Interviewer: An isoleucine at the very end of the target chain sits among side chains from both binder helices. It belongs to a thioredoxin-like fold domain-containing protein from the Terrabacteria group.

The target sequence is: MNIKLVQKIKLDGNSCRKSAKVLNELKELNLLDKIDEIIAADERQQSDSKGFDLAKKYNVSSAPFFIVEKEGTTKIYTAYYRFMKDVFNIIVSEEDEISEMMAQNPELDYI

The 78-residue minibinder starts as: SDDEEYAKREAFLQTLIGEAKVIQQPLVDKIDAILKAKGLEDNKGAQAAREAALKPKRDELKAIILNKILAFLKELRQ

The two are predicted to dock like this:
Amino acid sequence: MNIKLVQKIKLDGNSCRKSAKVLNELKELNLLDKIDEIIAADERQQSDSKGFDLAKKYNVSSAPFFIVEKEGTTKIYTAYYRFMKDVFNIIVSEEDEISEMMAQNPELDYI
Amino acid sequence: SDDEEYAKREAFLQTLIGEAKVIQQPLVDKIDAILKAKGLEDNKGAQAAREAALKPKRDELKAIILNKILAFLKELRQ
């Protein structure tokens, strides 16, 4: 099984908030070493960034996301809680699940 | 199914966002009328003050939305 994590790097050179949160949680759970490759979707290098190439290849519009390859099958996870449940059998809290859903609706930041 | 639950959650969230906009609108209108009357619509400092004035109620509404969706999920998963 091969697991790639694509993270977004903002124009200021820092990981986006969602990418940083996912990476920190994986580190705290001692699961970061289970990630075979961490790939940058770097806003400073969009034309030369492997992460944006992968996002285009798999038709993904958001980061972070996971690419899981197992036995010739590829599955894309854009939802952290589904990745954690399916791959590591770890249940993320319902509050965190809904917070992620709300974060995917940026309109809420402008009301 | 997971797909059906996801669709119901998203539809409910869109309803809640619409309701939150209606609740927030009187404050938005009041602040924007003041900025327009003072000619400060393009002033960076005034726009920062506008955001600071709107943020507390926005955060409250977002917390209310979160709790309503959590309750909605509890009802769906019984």

What kind of evidence are we discussing?

Designer: Every structure and binding effect here is a computed prediction, not an experimental finding. Each design is made from the baseline, the best so far, and compared with it.

Interviewer: Binder Arg58, in helix 2, hydrogen-bonds to the backbone of target Asp109 and Ile111 and rests against both and Tyr110. What does R58K do to affinity?

Designer: It reduces predicted affinity, so arginine stays. No reliable pose emerges, but lysine probably cannot span two backbone sites as arginine's broad guanidinium group does.

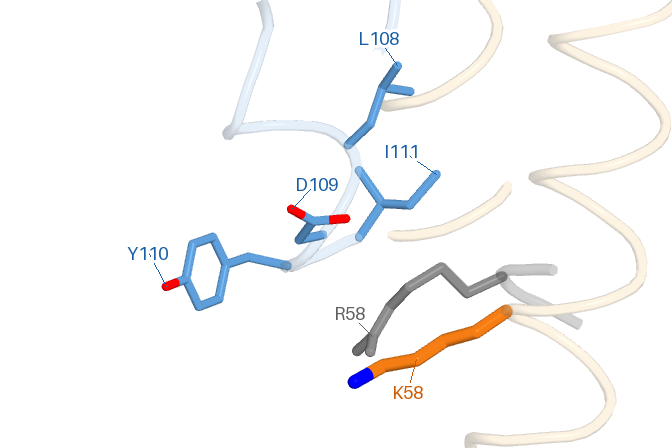
R58K laid onto the baseline pose near target Leu108, Asp109, Tyr110 and Ile111, with the old side chain gray, the new one orange and target residues blue. Each close-up shows one of several predicted models, with close polar atoms joined by dashes; the text goes by what most predictions agree on, which may be fewer bonds.

Interviewer: In helix 1, binder Arg9 hydrogen-bonds to target Tyr81, forms a salt bridge with Glu97 and lies against Met101. Is the effect of R9Y positive, negative or null?

Designer: Strongly negative in the prediction, and the change is dropped. The binder's placement becomes uncertain. A rigid ring may fit poorly where a flexible chain lay.

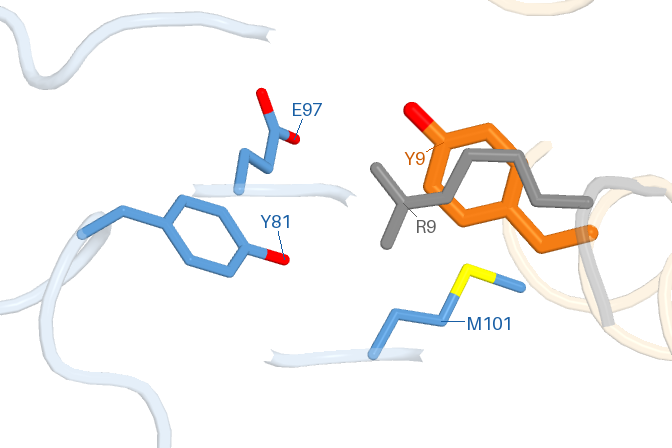
R9Y laid onto the baseline pose, with target Tyr81, Glu97 and Met101.

Interviewer: R9L replaces the same arginine, with the same three partners. Identify its impact on binding strength.

Designer: Predicted binding strength increases greatly, making this the baseline. Leu9 keeps only target Met101. Elsewhere, binder Asp3 gains a salt bridge to target Arg82 and binder Tyr6 meets Met101, while helix 2 sheds some contacts. A compact hydrophobic side chain seems to suit the methionine and may let helix 1 settle better.

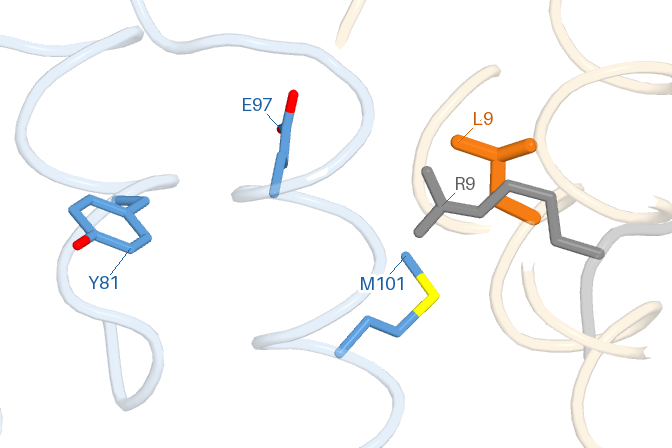
R9L with target Tyr81, Glu97 and Met101.

Interviewer: Binder Asp2, at the start of helix 1, hydrogen-bonds through its backbone to target Arg82. What does D2S do to affinity?

Designer: It raises computed affinity and joins the baseline. Ser2 only grazes target Arg82 and Asp86 here, so the benefit may come from removing a negative charge near Asp86.

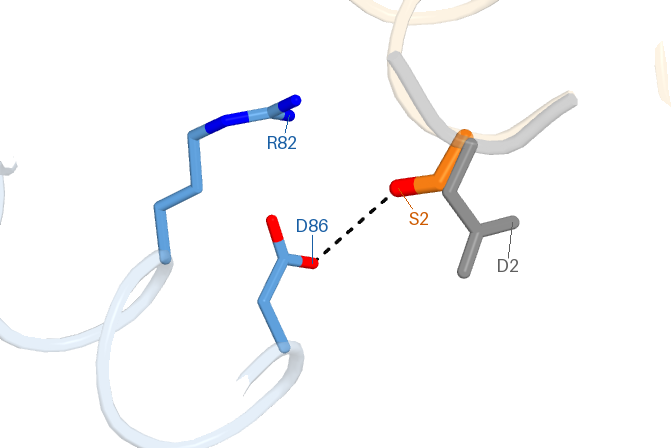
D2S with target Arg82 and Asp86.

Interviewer: Binder Tyr6 rests on target Arg82 and Met101, and binder Leu70, in helix 2, on target Glu94. Are Y6D and L70P together positive, negative or null?

Designer: Strongly negative, as modelled, so neither is kept. Asp6 hydrogen-bonds to target Tyr81 and pairs with Arg82 but leaves Met101, while Pro70 touches target Ile98. Lost aromatic packing or a proline-disrupted helix could be responsible.

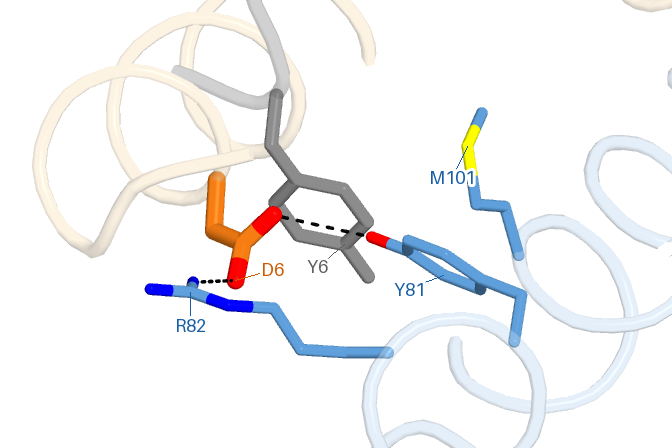
Y6D with target Tyr81, Arg82 and Met101.

Interviewer: Binder Glu10, in helix 1, just brushes target Met101 and Asn105. How does E10D affect binding strength?

Designer: Predicted strength is essentially unaffected, and Glu10 stays. Aspartate settles against Met101, but a charged group probably gains little from that nonpolar neighbor.

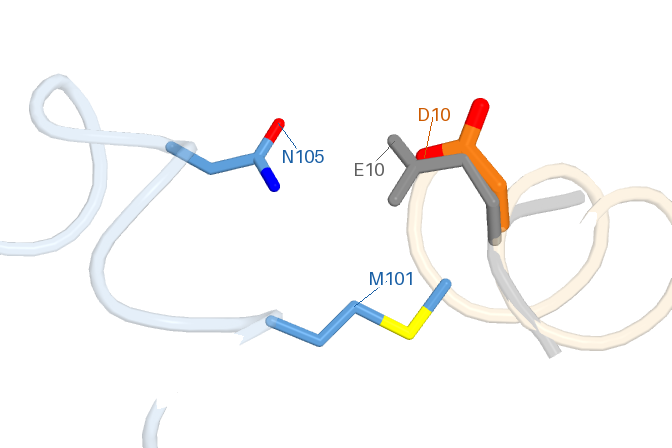
E10D with target Met101 and Asn105.

Interviewer: At the end of helix 2, binder Arg77 forms a salt bridge with target Glu94 and lies near the positive Lys85. What does R77N do to affinity?

Designer: It leaves expected affinity about the same, so the baseline holds. Asn77 hardly reaches Glu94. Losing an attraction and a repulsion together may roughly cancel.

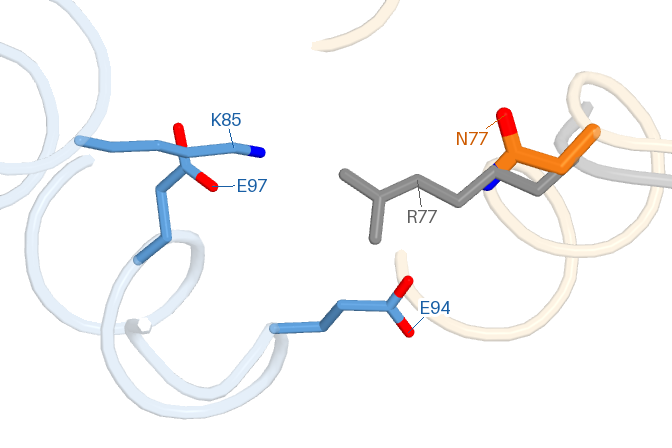
R77N with target Lys85, Glu94 and Glu97.

Interviewer: Binder Leu13, in helix 1, covers target Met101 and Met102, while binder Leu70 meets target Glu94. Which way do L13P and L70V move affinity?

Designer: The predicted effect is strongly negative, and both are discarded. There is no dependable pose to inspect. Proline plausibly distorts the helix and uncovers the methionines, though valine's share cannot be separated.

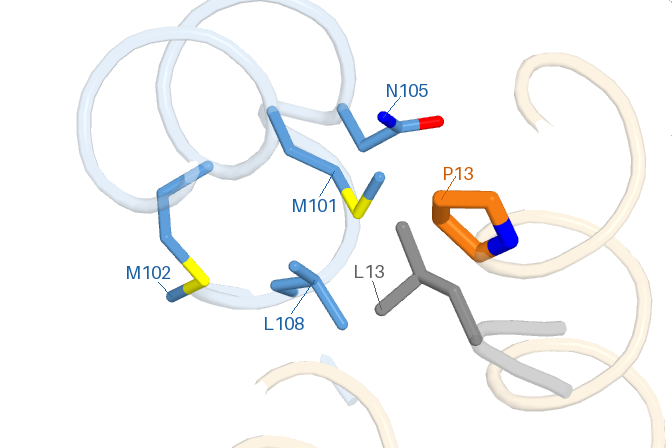
L13P with target Met101, Met102, Asn105 and Leu108.

Interviewer: Binder Gln24, further along helix 1, leans on the target's terminal Ile111. Identify the impact of Q24V.

Designer: Modelled binding strength is about unchanged, so glutamine remains. Valine also touches Ile111, suggesting that either side chain supplies enough surface here.

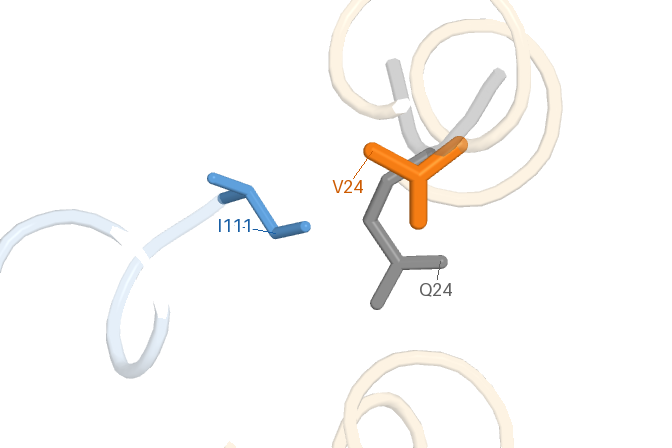
Q24V with target Ile111.

Interviewer: Binder Ile69, in helix 2, sits against target Ile98. What does I69W do to affinity?

Designer: It leaves predicted affinity much as it was and is not adopted. Tryptophan reaches target Ile98, Met101 and Met102, and small contacts appear elsewhere, but binder Leu13 loses both methionines. The ring may simply take over surface that was already covered.

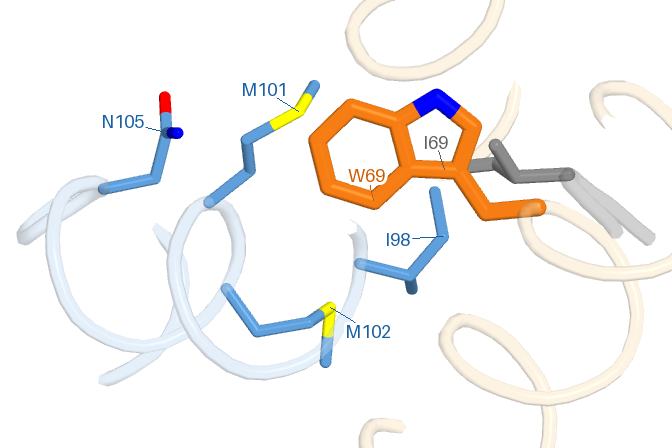
I69W with target Ile98, Met101, Met102 and Asn105.

Interviewer: With binder Ile69 on target Ile98, and binder Leu73 a turn away on target Glu94, is I69M plus L73V positive, negative or null?

Designer: Positive, by prediction, and both enter the baseline. Met69 and Val73 keep those partners, while target Glu95 trades binder Leu66 for Leu70. The helix may fit more comfortably, but the contacts explain little, and neither change can take sole credit.

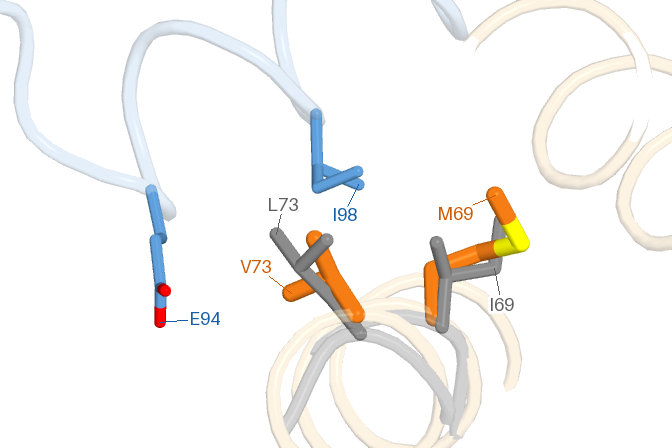
I69M and L73V with target Glu94 and Ile98.

Interviewer: Binder Asp3 forms salt bridges with target Lys75 and Arg82, close to the negative Asp86. Binder Arg58 still holds the target's tail. What is the impact of D3N with R58K?

Designer: Computed binding strength decreases, so the baseline stands. Asn3 has a hydrogen bond to Arg82 in place of the salt bridges. Lys58 bonds to the backbone of target Asp109 but loses the Ile111 hydrogen bond and the Tyr110 contact. R58K is unfavorable alone, so it probably contributes, while the cost of D3N is unclear.

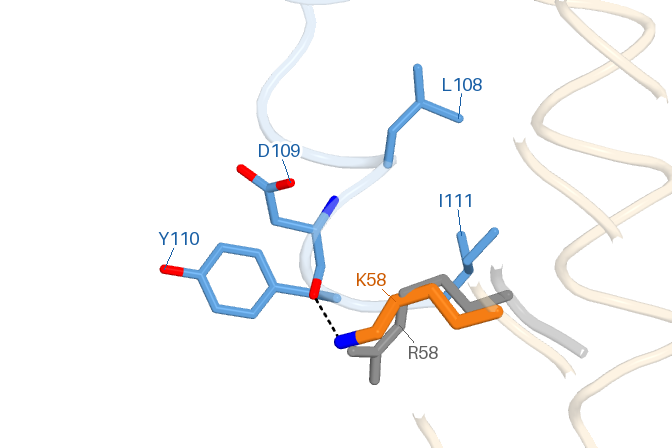
R58K with target Leu108, Asp109, Tyr110 and Ile111.

Interviewer: Binder Tyr6 lies across target Arg82 and Met101. What does Y6P alone do to affinity?

Designer: It sharply reduces predicted affinity, and tyrosine stays. Proline retains Arg82 but not Met101. Binder Ser2 loses a hydrogen bond that it makes to target Asp86 in this baseline, and binder Asp3 loses its bridge to Arg82. Proline likely both removes packing and unsettles the start of helix 1.

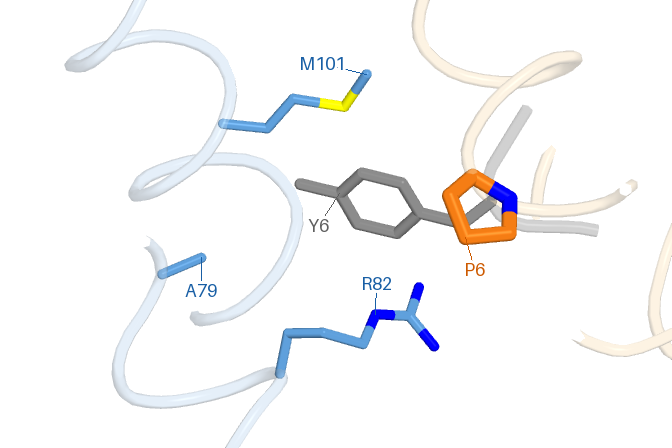
Y6P with target Ala79, Arg82 and Met101.

Interviewer: Binder Asp3 pairs with target Lys75 and Arg82, and binder Met69 touches target Ile98. Is D3F with M69F positive, negative or null?

Designer: Strongly negative in the model, so neither carries forward. Phe3 only skims Arg82. Phe69 contacts target Ile98 and Met101, while binder Leu66 loses Ile98. Since position 69 tolerates tryptophan in an earlier baseline, the lost salt bridges seem the likelier cause, though this pair cannot establish that.

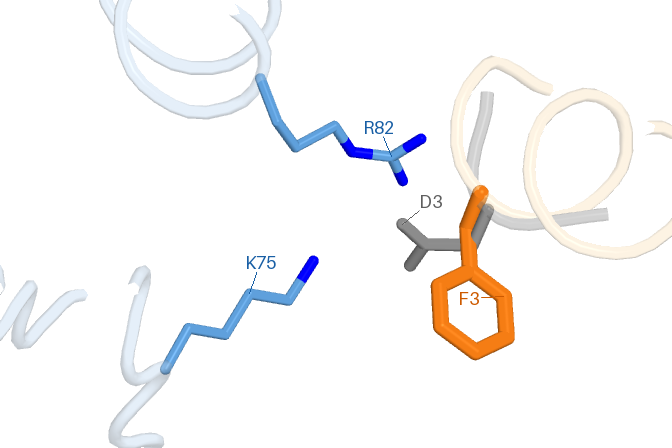
D3F with target Lys75 and Arg82.

Interviewer: Binder Lys21, in helix 1, forms a salt bridge with target Glu107 and touches Ile111. Binder Leu70 now meets target Glu94, Glu95 and Ile98. Identify the impact of K21D with L70M.

Designer: Expected binding strength decreases, and both are dropped. Met70 keeps the same partners, but Asp21 loses the bridge and scarcely reaches Ile111. Despite new backbone hydrogen bonds nearby, binder Arg58 releases target Asp109, and binder Leu61 leaves Ile111. Reversing a charge beside this acidic tail is the more plausible cause.

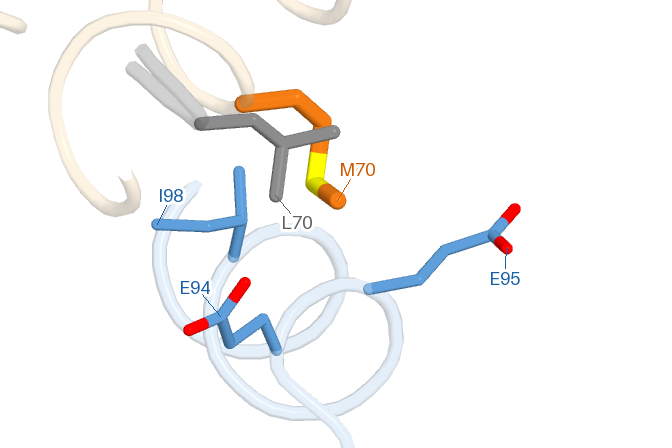
L70M with target Glu94, Glu95 and Ile98.

Interviewer: Binder Ile17, in helix 1, nestles against target Asn105, Glu107 and Leu108. What does I17V do to affinity?

Designer: It leaves modelled affinity roughly alone, so isoleucine stays. Valine keeps only Leu108, and binder Gln14 loses its hydrogen bond to Asn105. New contacts from binder Leu9 and Val73 to target Ile98 may compensate.

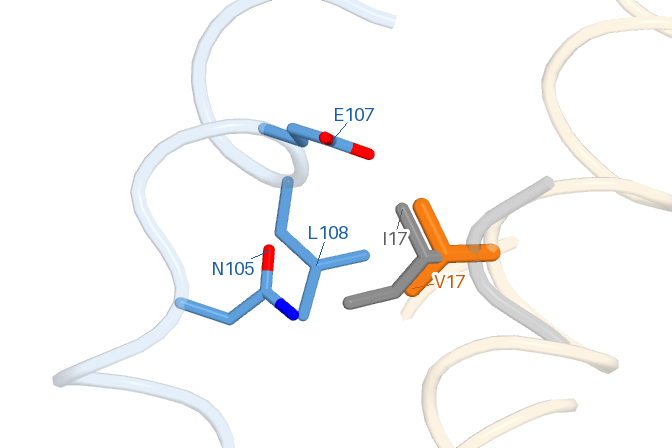
I17V with target Asn105, Glu107 and Leu108.

Interviewer: Which design comes out best overall?

Designer: The one carrying D2S, R9L, I69M and L73V. It is predicted to bind far better than the start, and its interface is modelled with confidence.

Its sequence is: SSDEEYAKLEAFLQTLIGEAKVIQQPLVDKIDAILKAKGLEDNKGAQAAREAALKPKRDELKAIILNKMLAFVKELRQ

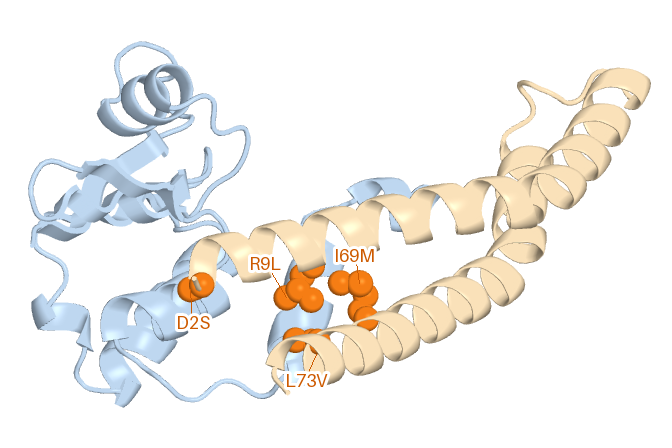
The final complex, with the target pale blue, the binder pale orange and the side chains that differ from the start as orange spheres.

Interviewer: What does this target want from a binder?

Designer: The predictions favor a hydrophobic center covering target Ile98, Met101, Met102 and Leu108. The binder supplies Tyr6, Leu9, Leu13 and Ile17 from helix 1, and Ile65, Leu66, Met69 and Leu70 from helix 2. Position 9 shows the clearest preference, for leucine over arginine or tyrosine. Met69 and Val73 are favored as a pair.

Around that center, they favor matched polar groups: a small neutral serine at binder position 2 near target Asp86, aspartate at 3 facing target Lys75 and Arg82, lysine at 21 facing target Glu107, and arginine at 58 holding the backbone of the target's tail. The case for positions 3 and 21 rests on paired changes.

The predictions argue against proline in the helices, lysine at 58, tyrosine at 9 and, less certainly, an acid at 21. Binder positions 10, 17, 24 and 77 tolerate the changes tried, and extra bulk at 69 brings no expected gain merely by touching more of the target.